The target is an allene oxide cyclase barrel-like domain-containing protein from Streptomyces.

Target sequence: MQQLTRFPVTTGSVSQGDQVVVRSVLTDEAGNTVGETHGTCTTTRGIIQPGDEEAEQCLVTYTLPGGQITVQGMYFNYLDQGPFDNAITGGTGEYKKARGWVHSDTIRTTPPVKRRFTIHLV

Starting minibinder sequence: ITLEEEQNYDDYVKGMSVDEAVGFALNDIMLAERNIRAKSLRIAASALLRAEMVLDIKRRLSDGKDEERFERAKARLEEVKRELERAIEEARQ

A model of the two together, with the target as the first chain:
């Protein structure tokens, strides 16, 4: 389950400054609920000419049984048929010394689209 | 730690008008064409997937209205999907 709200700067366009607020339920590979993401994304590269690719920067917090992990980086929406990484910026509880990256990959491209996050702690 | 999420594109699309959704999808179709020419076939495939999902969701939410507009966009999408399929086959040879 995911809740998502868009706040466009200009109605009818994808513009620099657009905001998205998102909350998602996270599961393990067996489908058991284990936590949530809470995040915001801001469009930094808007569409100026037809066929341009947008880009957004996201701040995401993973709320897990042992604490929180915070992550930041660029997100290319579901144009990321290939994987991408975002930096772990901190954590709380069991993750208070968290350092590393989160690898994101789309593992089902038909609706409902499924994304896998692999948290790499160093 | 491995975690999974399912995405809800209905919320993303319901905030758009039909004009906005079709325009967004057509932009993705054009992005796909650019990336086919540039041999960035994974990006092209992703753009077509997003265009298709936006069109399908908005068409469903529009309850039979604006069908001509959706049919035109769908025809364009299918044309570019065939172009992508040819490009993928050529890349394997």

All structures and outcomes described here come from computational predictions assessed at the binding interface, and none is measured.

The first trial combines L3N with R42N and comes out far behind the starting design, which serves as the reference. In the binder's strand, Leu3 rests against the target's Leu26, Tyr62 and Leu64 and forms a backbone hydrogen bond with Phe117. Binder Arg42, in the third helix, has no consistent contact. The variant cannot be placed reliably on the target. A polar amide is a plausible misfit among these hydrophobic residues, although R42N may also contribute.

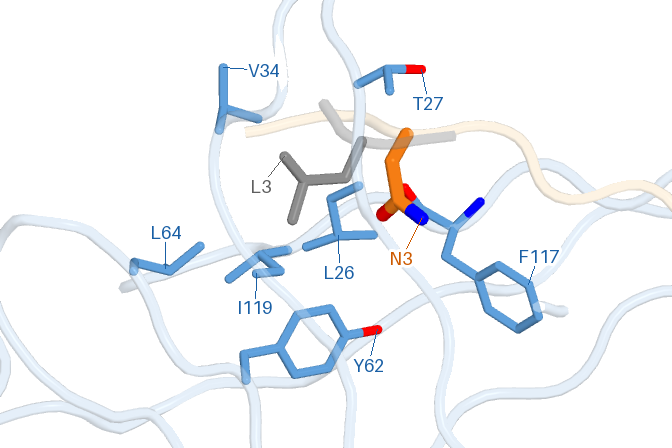
L3N beside the target's Leu26, Tyr62 and Leu64, with the old side chain gray, the new one orange and target residues blue. These views use one predicted model apiece and draw its polar contacts as dashes; some don't hold up in repeat predictions, and the text doesn't count them.

Pairing L3V with R50E is computed to be unfavorable, and the position of the binder becomes uncertain. Valine keeps position 3 hydrophobic but has less reach than leucine. In the third helix, binder Arg50 forms a salt bridge with the target's Glu54 and lies against Tyr78, so a glutamate here would replace attraction with likely repulsion.

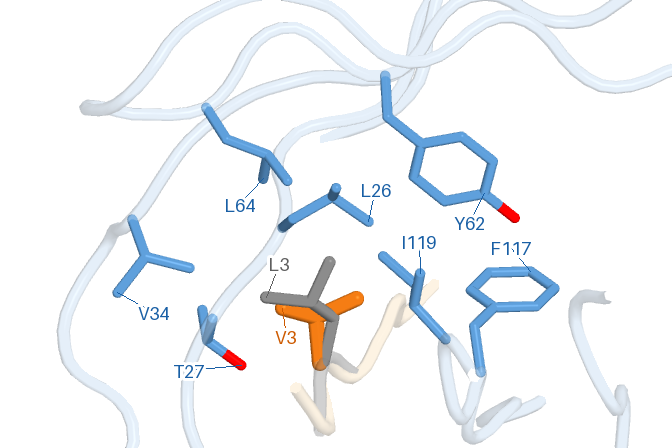
L3V with the target's Leu26, Tyr62, Leu64 and Phe117.

With L3F and Y9M, the design comes out behind in the prediction. Phenylalanine enlarges the side chain facing the target's Leu26, Tyr62 and Leu64, while methionine removes the ring of binder Tyr9, a loop residue resting on target Val113. No dependable pose emerges to show which change is responsible.

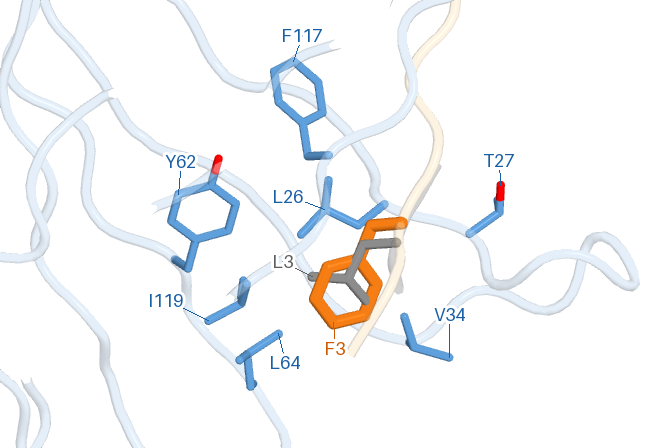
L3F with the target's Leu26, Val34, Leu64 and Ile119.

L3V together with N27A is computed to be unfavorable, again without a settled pose. In the binder's second helix, Asn27 touches target Ile47 and hydrogen-bonds to the backbone of Gly51 and Asn27's other loop partner, Asp52, which an alanine side chain cannot do. Both valine variants fall behind, suggesting that position 3 needs more bulk, but each also removes a polar interaction elsewhere.

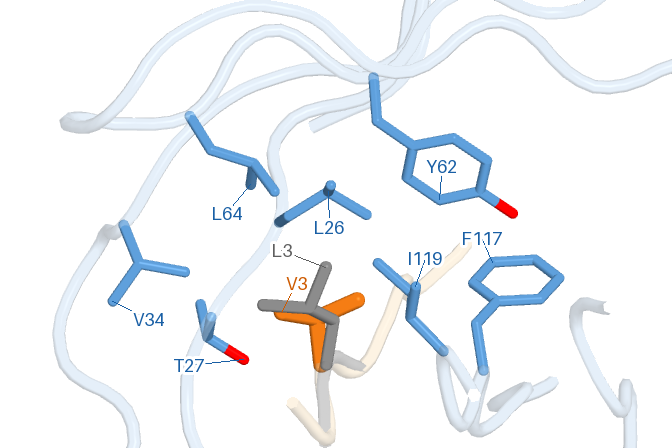
L3V among the target's Leu26, Val34, Tyr62 and Leu64.

The next trial, E6R with E20D, falls behind the reference and yields no reliable arrangement of the complex. Glu6 in the binder's strand forms a salt bridge with target Arg108 and lies against Pro112 and Lys114, so arginine brings positive charge into already positive surroundings. In the second helix, binder Glu20 contacts target Thr11 and hydrogen-bonds to the Gly12 backbone, which the shorter aspartate may struggle to reach.

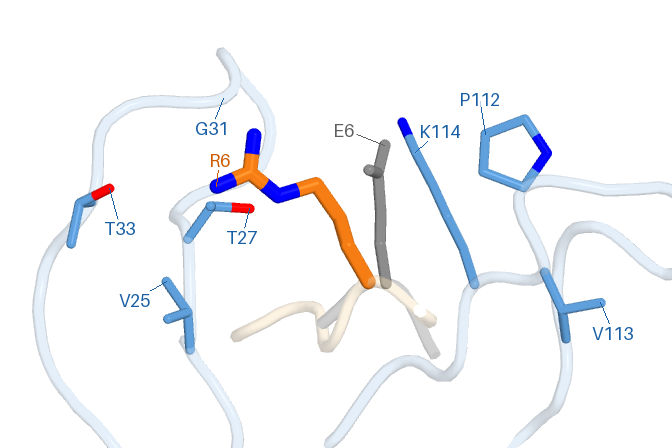
E6R with the target's Pro112, Val113 and Lys114.

Combining L3F with Q7F comes out ahead in the prediction, and this design becomes the reference. Binder Phe3 retains the contacts with target Leu26 and Leu64 and the backbone bond to Phe117, exchanging Tyr62 for Val34 and Ile119. Binder Phe7 keeps the backbone bond that glutamine made to target Val113 and adds packing against Gln2. Nearby, binder Glu6 gains a salt bridge to target Lys114, while binder Asn8 loses side-chain contact with Gln2. The rings appear to cover more target surface without disturbing the strand pairing. Since L3F also occurs in the losing combination with Y9M, its partner mutation evidently matters.

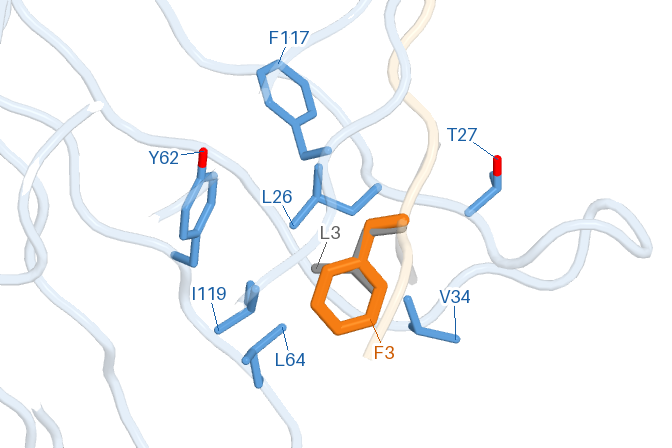
L3F with the target's Leu26, Val34, Leu64, Phe117 and Ile119.

I1M and S40F together are computed to be unfavorable. At the binder's N terminus, methionine preserves the packing and backbone bond of Ile1 with target Ile119 and also reaches Tyr95. In a binder loop, Ser40 only grazes target Gly51, and phenylalanine finds no lasting partner. Elsewhere, binder Glu5 loses a hydrogen bond to target Thr37, and binder Glu6 its salt bridge to Lys114. These losses, or an exposed ring at position 40, may outweigh the added packing.

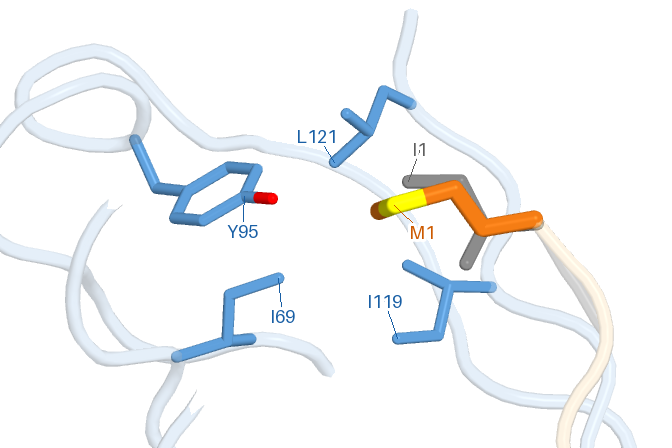
I1M with the target's Ile69, Tyr95 and Ile119.

A design carrying F7Y and E20L comes out far behind, with no trustworthy pose. Tyrosine adds a hydroxyl to the binder ring that lies against target Gln2, and leucine removes the charge from binder Glu20, beside target Thr11. The hydroxyl might be hard to accommodate, or the leucine poorly suited to a polar loop, but the trial cannot separate these possibilities.

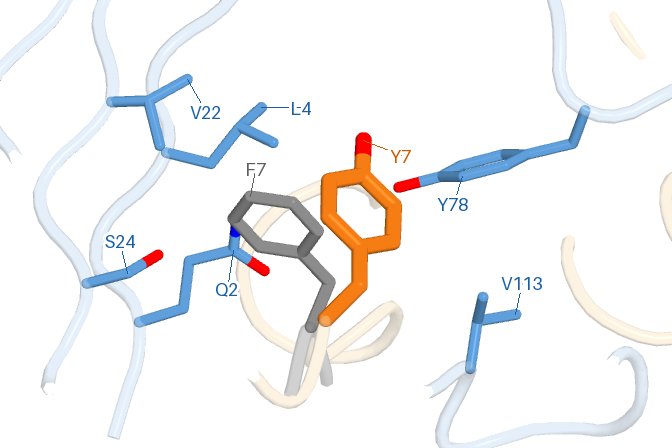
F7Y with the target's Gln2, Leu4 and Val113.

Changing adjacent strand residues through E6F and F7H is computed to be strongly unfavorable, and the binder no longer has a well-defined placement. Phenylalanine at position 6 cannot form the salt bridges that glutamate makes with the target's Arg108 and Lys114. Histidine puts a smaller, more polar ring at position 7, where the binder pairs with target Val113. Either change could loosen this end of the strand.

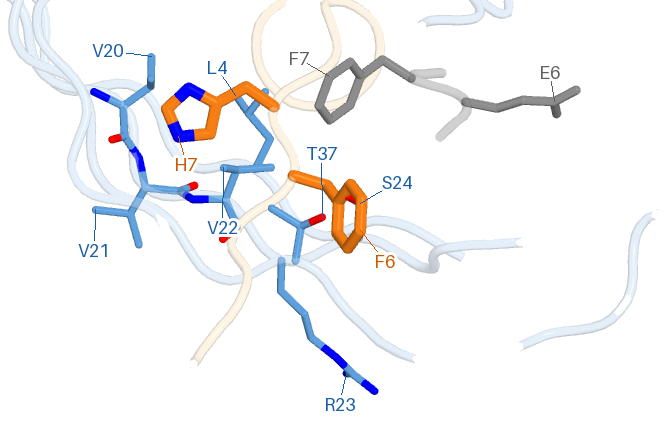
E6F and F7H laid onto the reference pose, with the target's Leu4, Val22, Arg23 and Ser24.

I1F with F24A lands far behind in the prediction. Binder Phe1 keeps the interactions with target Ile119 and adds Leu64 and Tyr95. In the second helix, however, binder Phe24 covers the target's Gly12, Ser13 and Val14, and alanine makes no sustained contact there. Binder Asp11 also parts from target Leu4. Losing the ring at position 24 is the likelier cause, and extra packing at the terminus does not rescue the pair.

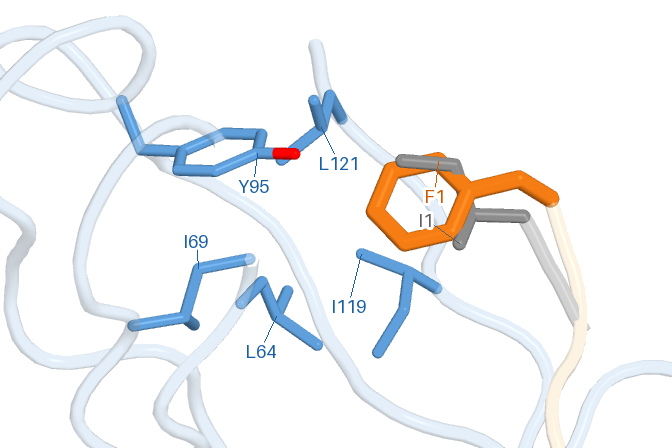
I1F with the target's Leu64, Tyr95 and Ile119.

The mutations A45K and A47L, both in the third helix, are computed to be favorable and are carried into the new reference. Neither alanine contacts the target consistently, nor does the new Lys45, but binder Leu47 now reaches the target's Ile47. This hydrophobic contact with a target loop is a reasonable explanation for the gain, though an indirect contribution from the lysine remains possible.

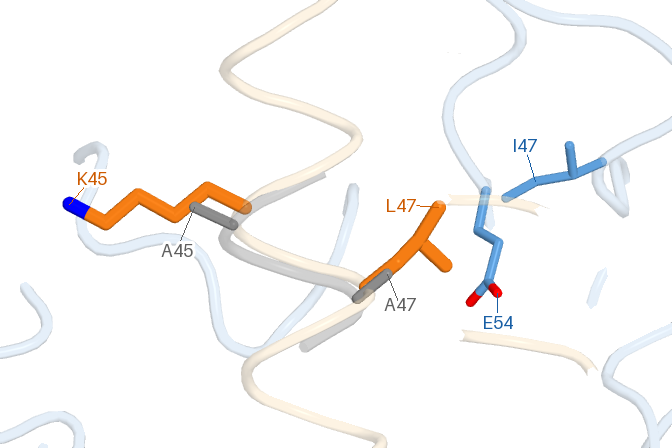
A47L and A45K with the target's Ile47 and Glu54.

When E5L is paired with R50E, the design comes out far behind and its pose is unresolved. Glu5 in the binder's strand hydrogen-bonds to the target's Ser24 and Thr37, lies against Leu26 and pairs with the Arg115 backbone. Leucine cannot engage those hydroxyls through hydrogen bonds. R50E again reverses the charge facing target Glu54. Both trials containing that reversal lose, consistent with a preference for positive charge, although neither tests it alone.

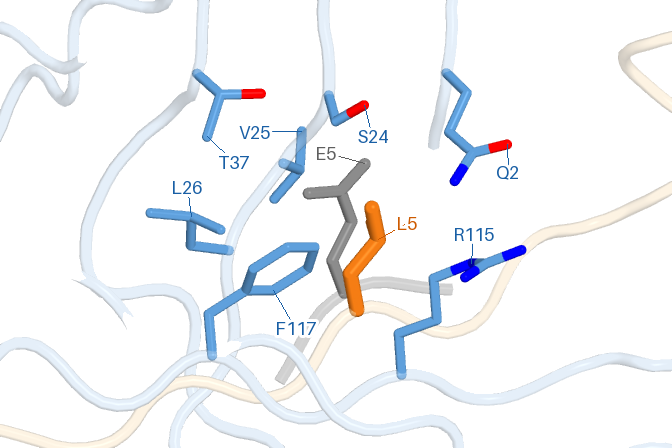
E5L with the target's Ser24, Leu26, Thr37 and Arg115.

Y12F combined with E20K is computed to be unfavorable. In the binder's first helix, Phe12 still rests on the target's Leu4 and Arg6 but lacks the hydrogen bond that tyrosine makes to Arg6. Binder Lys20 gives up the glutamate's contact with target Thr11, and binder Phe24 loses touch with Ser13. Small losses at both sites may add up.

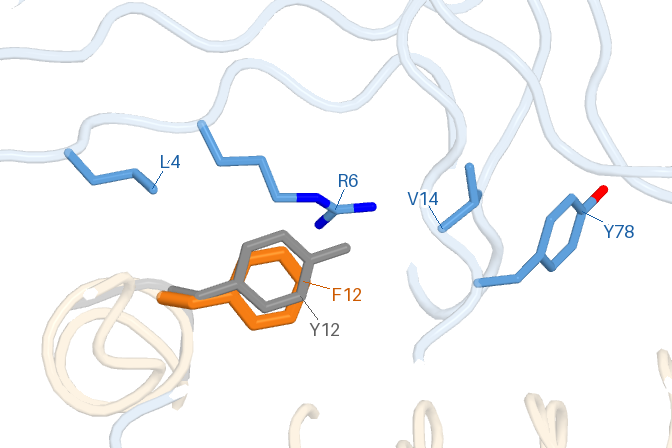
Y12F with the target's Leu4, Arg6 and Val14.

The prediction places F3M with E6G behind the reference. Binder Met3 fits the hydrophobic patch, contacting the target's Leu26, Val34, Tyr62, Leu64 and Ile119 and keeping the backbone bond to Phe117. Binder Gly6 loses the salt bridge to target Arg108 and the packing against Pro112 and Lys114, and only brushes Gln2 and Val113. Glycine also tends to destabilize strands, making E6G the more likely liability.

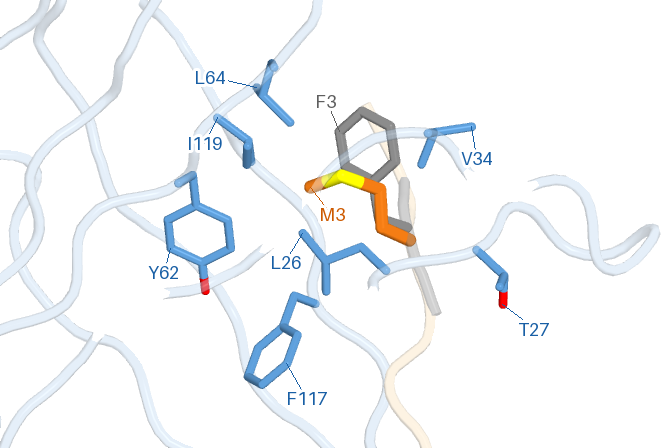
F3M with the target's Leu26, Val34, Tyr62, Leu64 and Ile119.

M16A and L49D are together computed to be strongly unfavorable, leaving no credible pose. Binder Met16, in a loop, makes only marginal contact with target Arg6, as does Leu49, in the third helix, with target Leu79. Such light contacts do not explain so large a loss. Removing hydrophobic bulk and placing aspartate within a helix may instead disturb the binder's own fold.

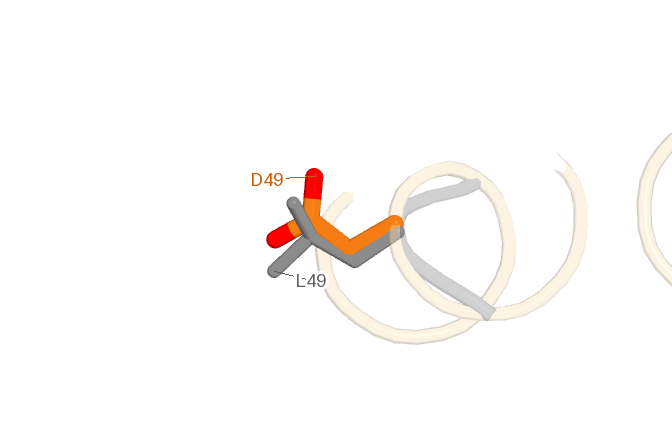
L49D laid onto the reference pose, with no target residue near enough to be drawn.

Introducing Y12W and A38I leaves the design behind in the prediction. Binder Trp12 stays against target Arg6 but loses both the hydrogen bond to it and the contact with Leu4. Neighboring binder Asp11 also separates from Leu4, suggesting that the larger ring shifts the first helix. In the second helix, binder Ile38 touches target Pro50 just as alanine does.

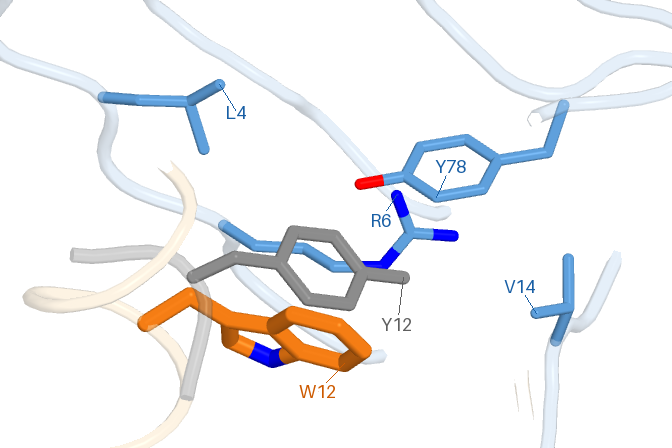
Y12W with the target's Leu4, Arg6 and Val14.

K14G with I43T comes out ahead, and both mutations are retained. Position 14, in the binder's first helix, has no regular target contact with either residue. In the third helix, Ile43 lies against the target's Gly51 and Glu53, whereas threonine only skims Ile47 and Asp52. Elsewhere, binder Phe7 exchanges target Gln2 for packing on Val113 and Arg115, and binder Glu4 gains Ile107 while losing a backbone hydrogen bond. Contacts at the mutated positions do not account for the gain, though a smaller, polar side chain may suit this acidic target loop or let the binder settle differently.

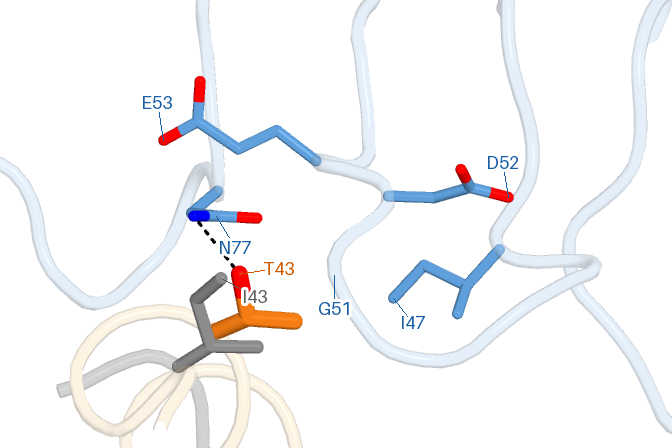
I43T with the target's Ile47, Gly51, Asp52 and Glu53.

This design is the best overall. It carries L3F, Q7F, K14G, I43T, A45K and A47L, has a confidently modelled interface, and comes out far ahead of the starting design in the prediction.

Final minibinder sequence: ITFEEEFNYDDYVGGMSVDEAVGFALNDIMLAERNIRAKSLRTAKSLLLRAEMVLDIKRRLSDGKDEERFERAKARLEEVKRELERAIEEARQ

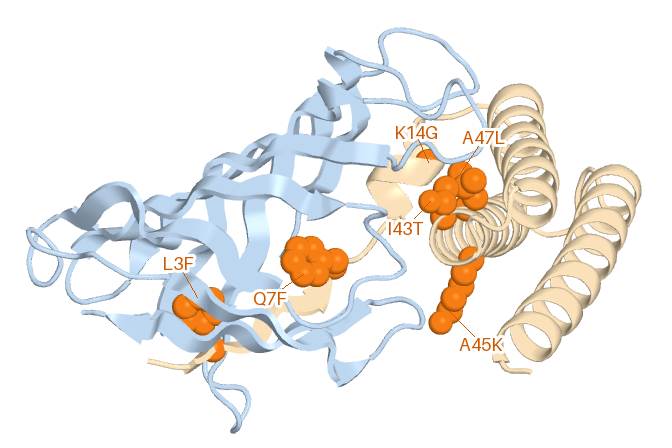
The whole final complex, with the target pale blue, the binder pale orange and side chains that differ from the start as orange spheres.

The predictions favor a binder whose N-terminal residues pair, backbone to backbone, with the target strand running from Val113 to Ile119. Binder position 3 suits a large hydrophobic side chain facing the target's Leu26, Tyr62 and Ile119, and position 7 suits phenylalanine against Leu4, Val113 and Phe117. Between them, the favored design keeps glutamates: Glu4 pairs with the target's Lys114 and Arg116, Glu5 hydrogen-bonds to Ser24 and Thr37, and Glu6 pairs with Arg108.

On the binder's helices, the predictions favor Tyr12 against the target's Leu4 and Arg6, Glu20 beside Thr11, Phe24 over Gly12 to Val14, Leu47 against Ile47, and Arg50 opposite Glu54. They argue against small or polar residues at position 3, more polar rings at 7, loss of the glutamates at 5 and 6, removal of the ring at 24, and negative charge at 49 or 50. Because every trial changes a pair of residues, these preferences remain inferences about the individual positions.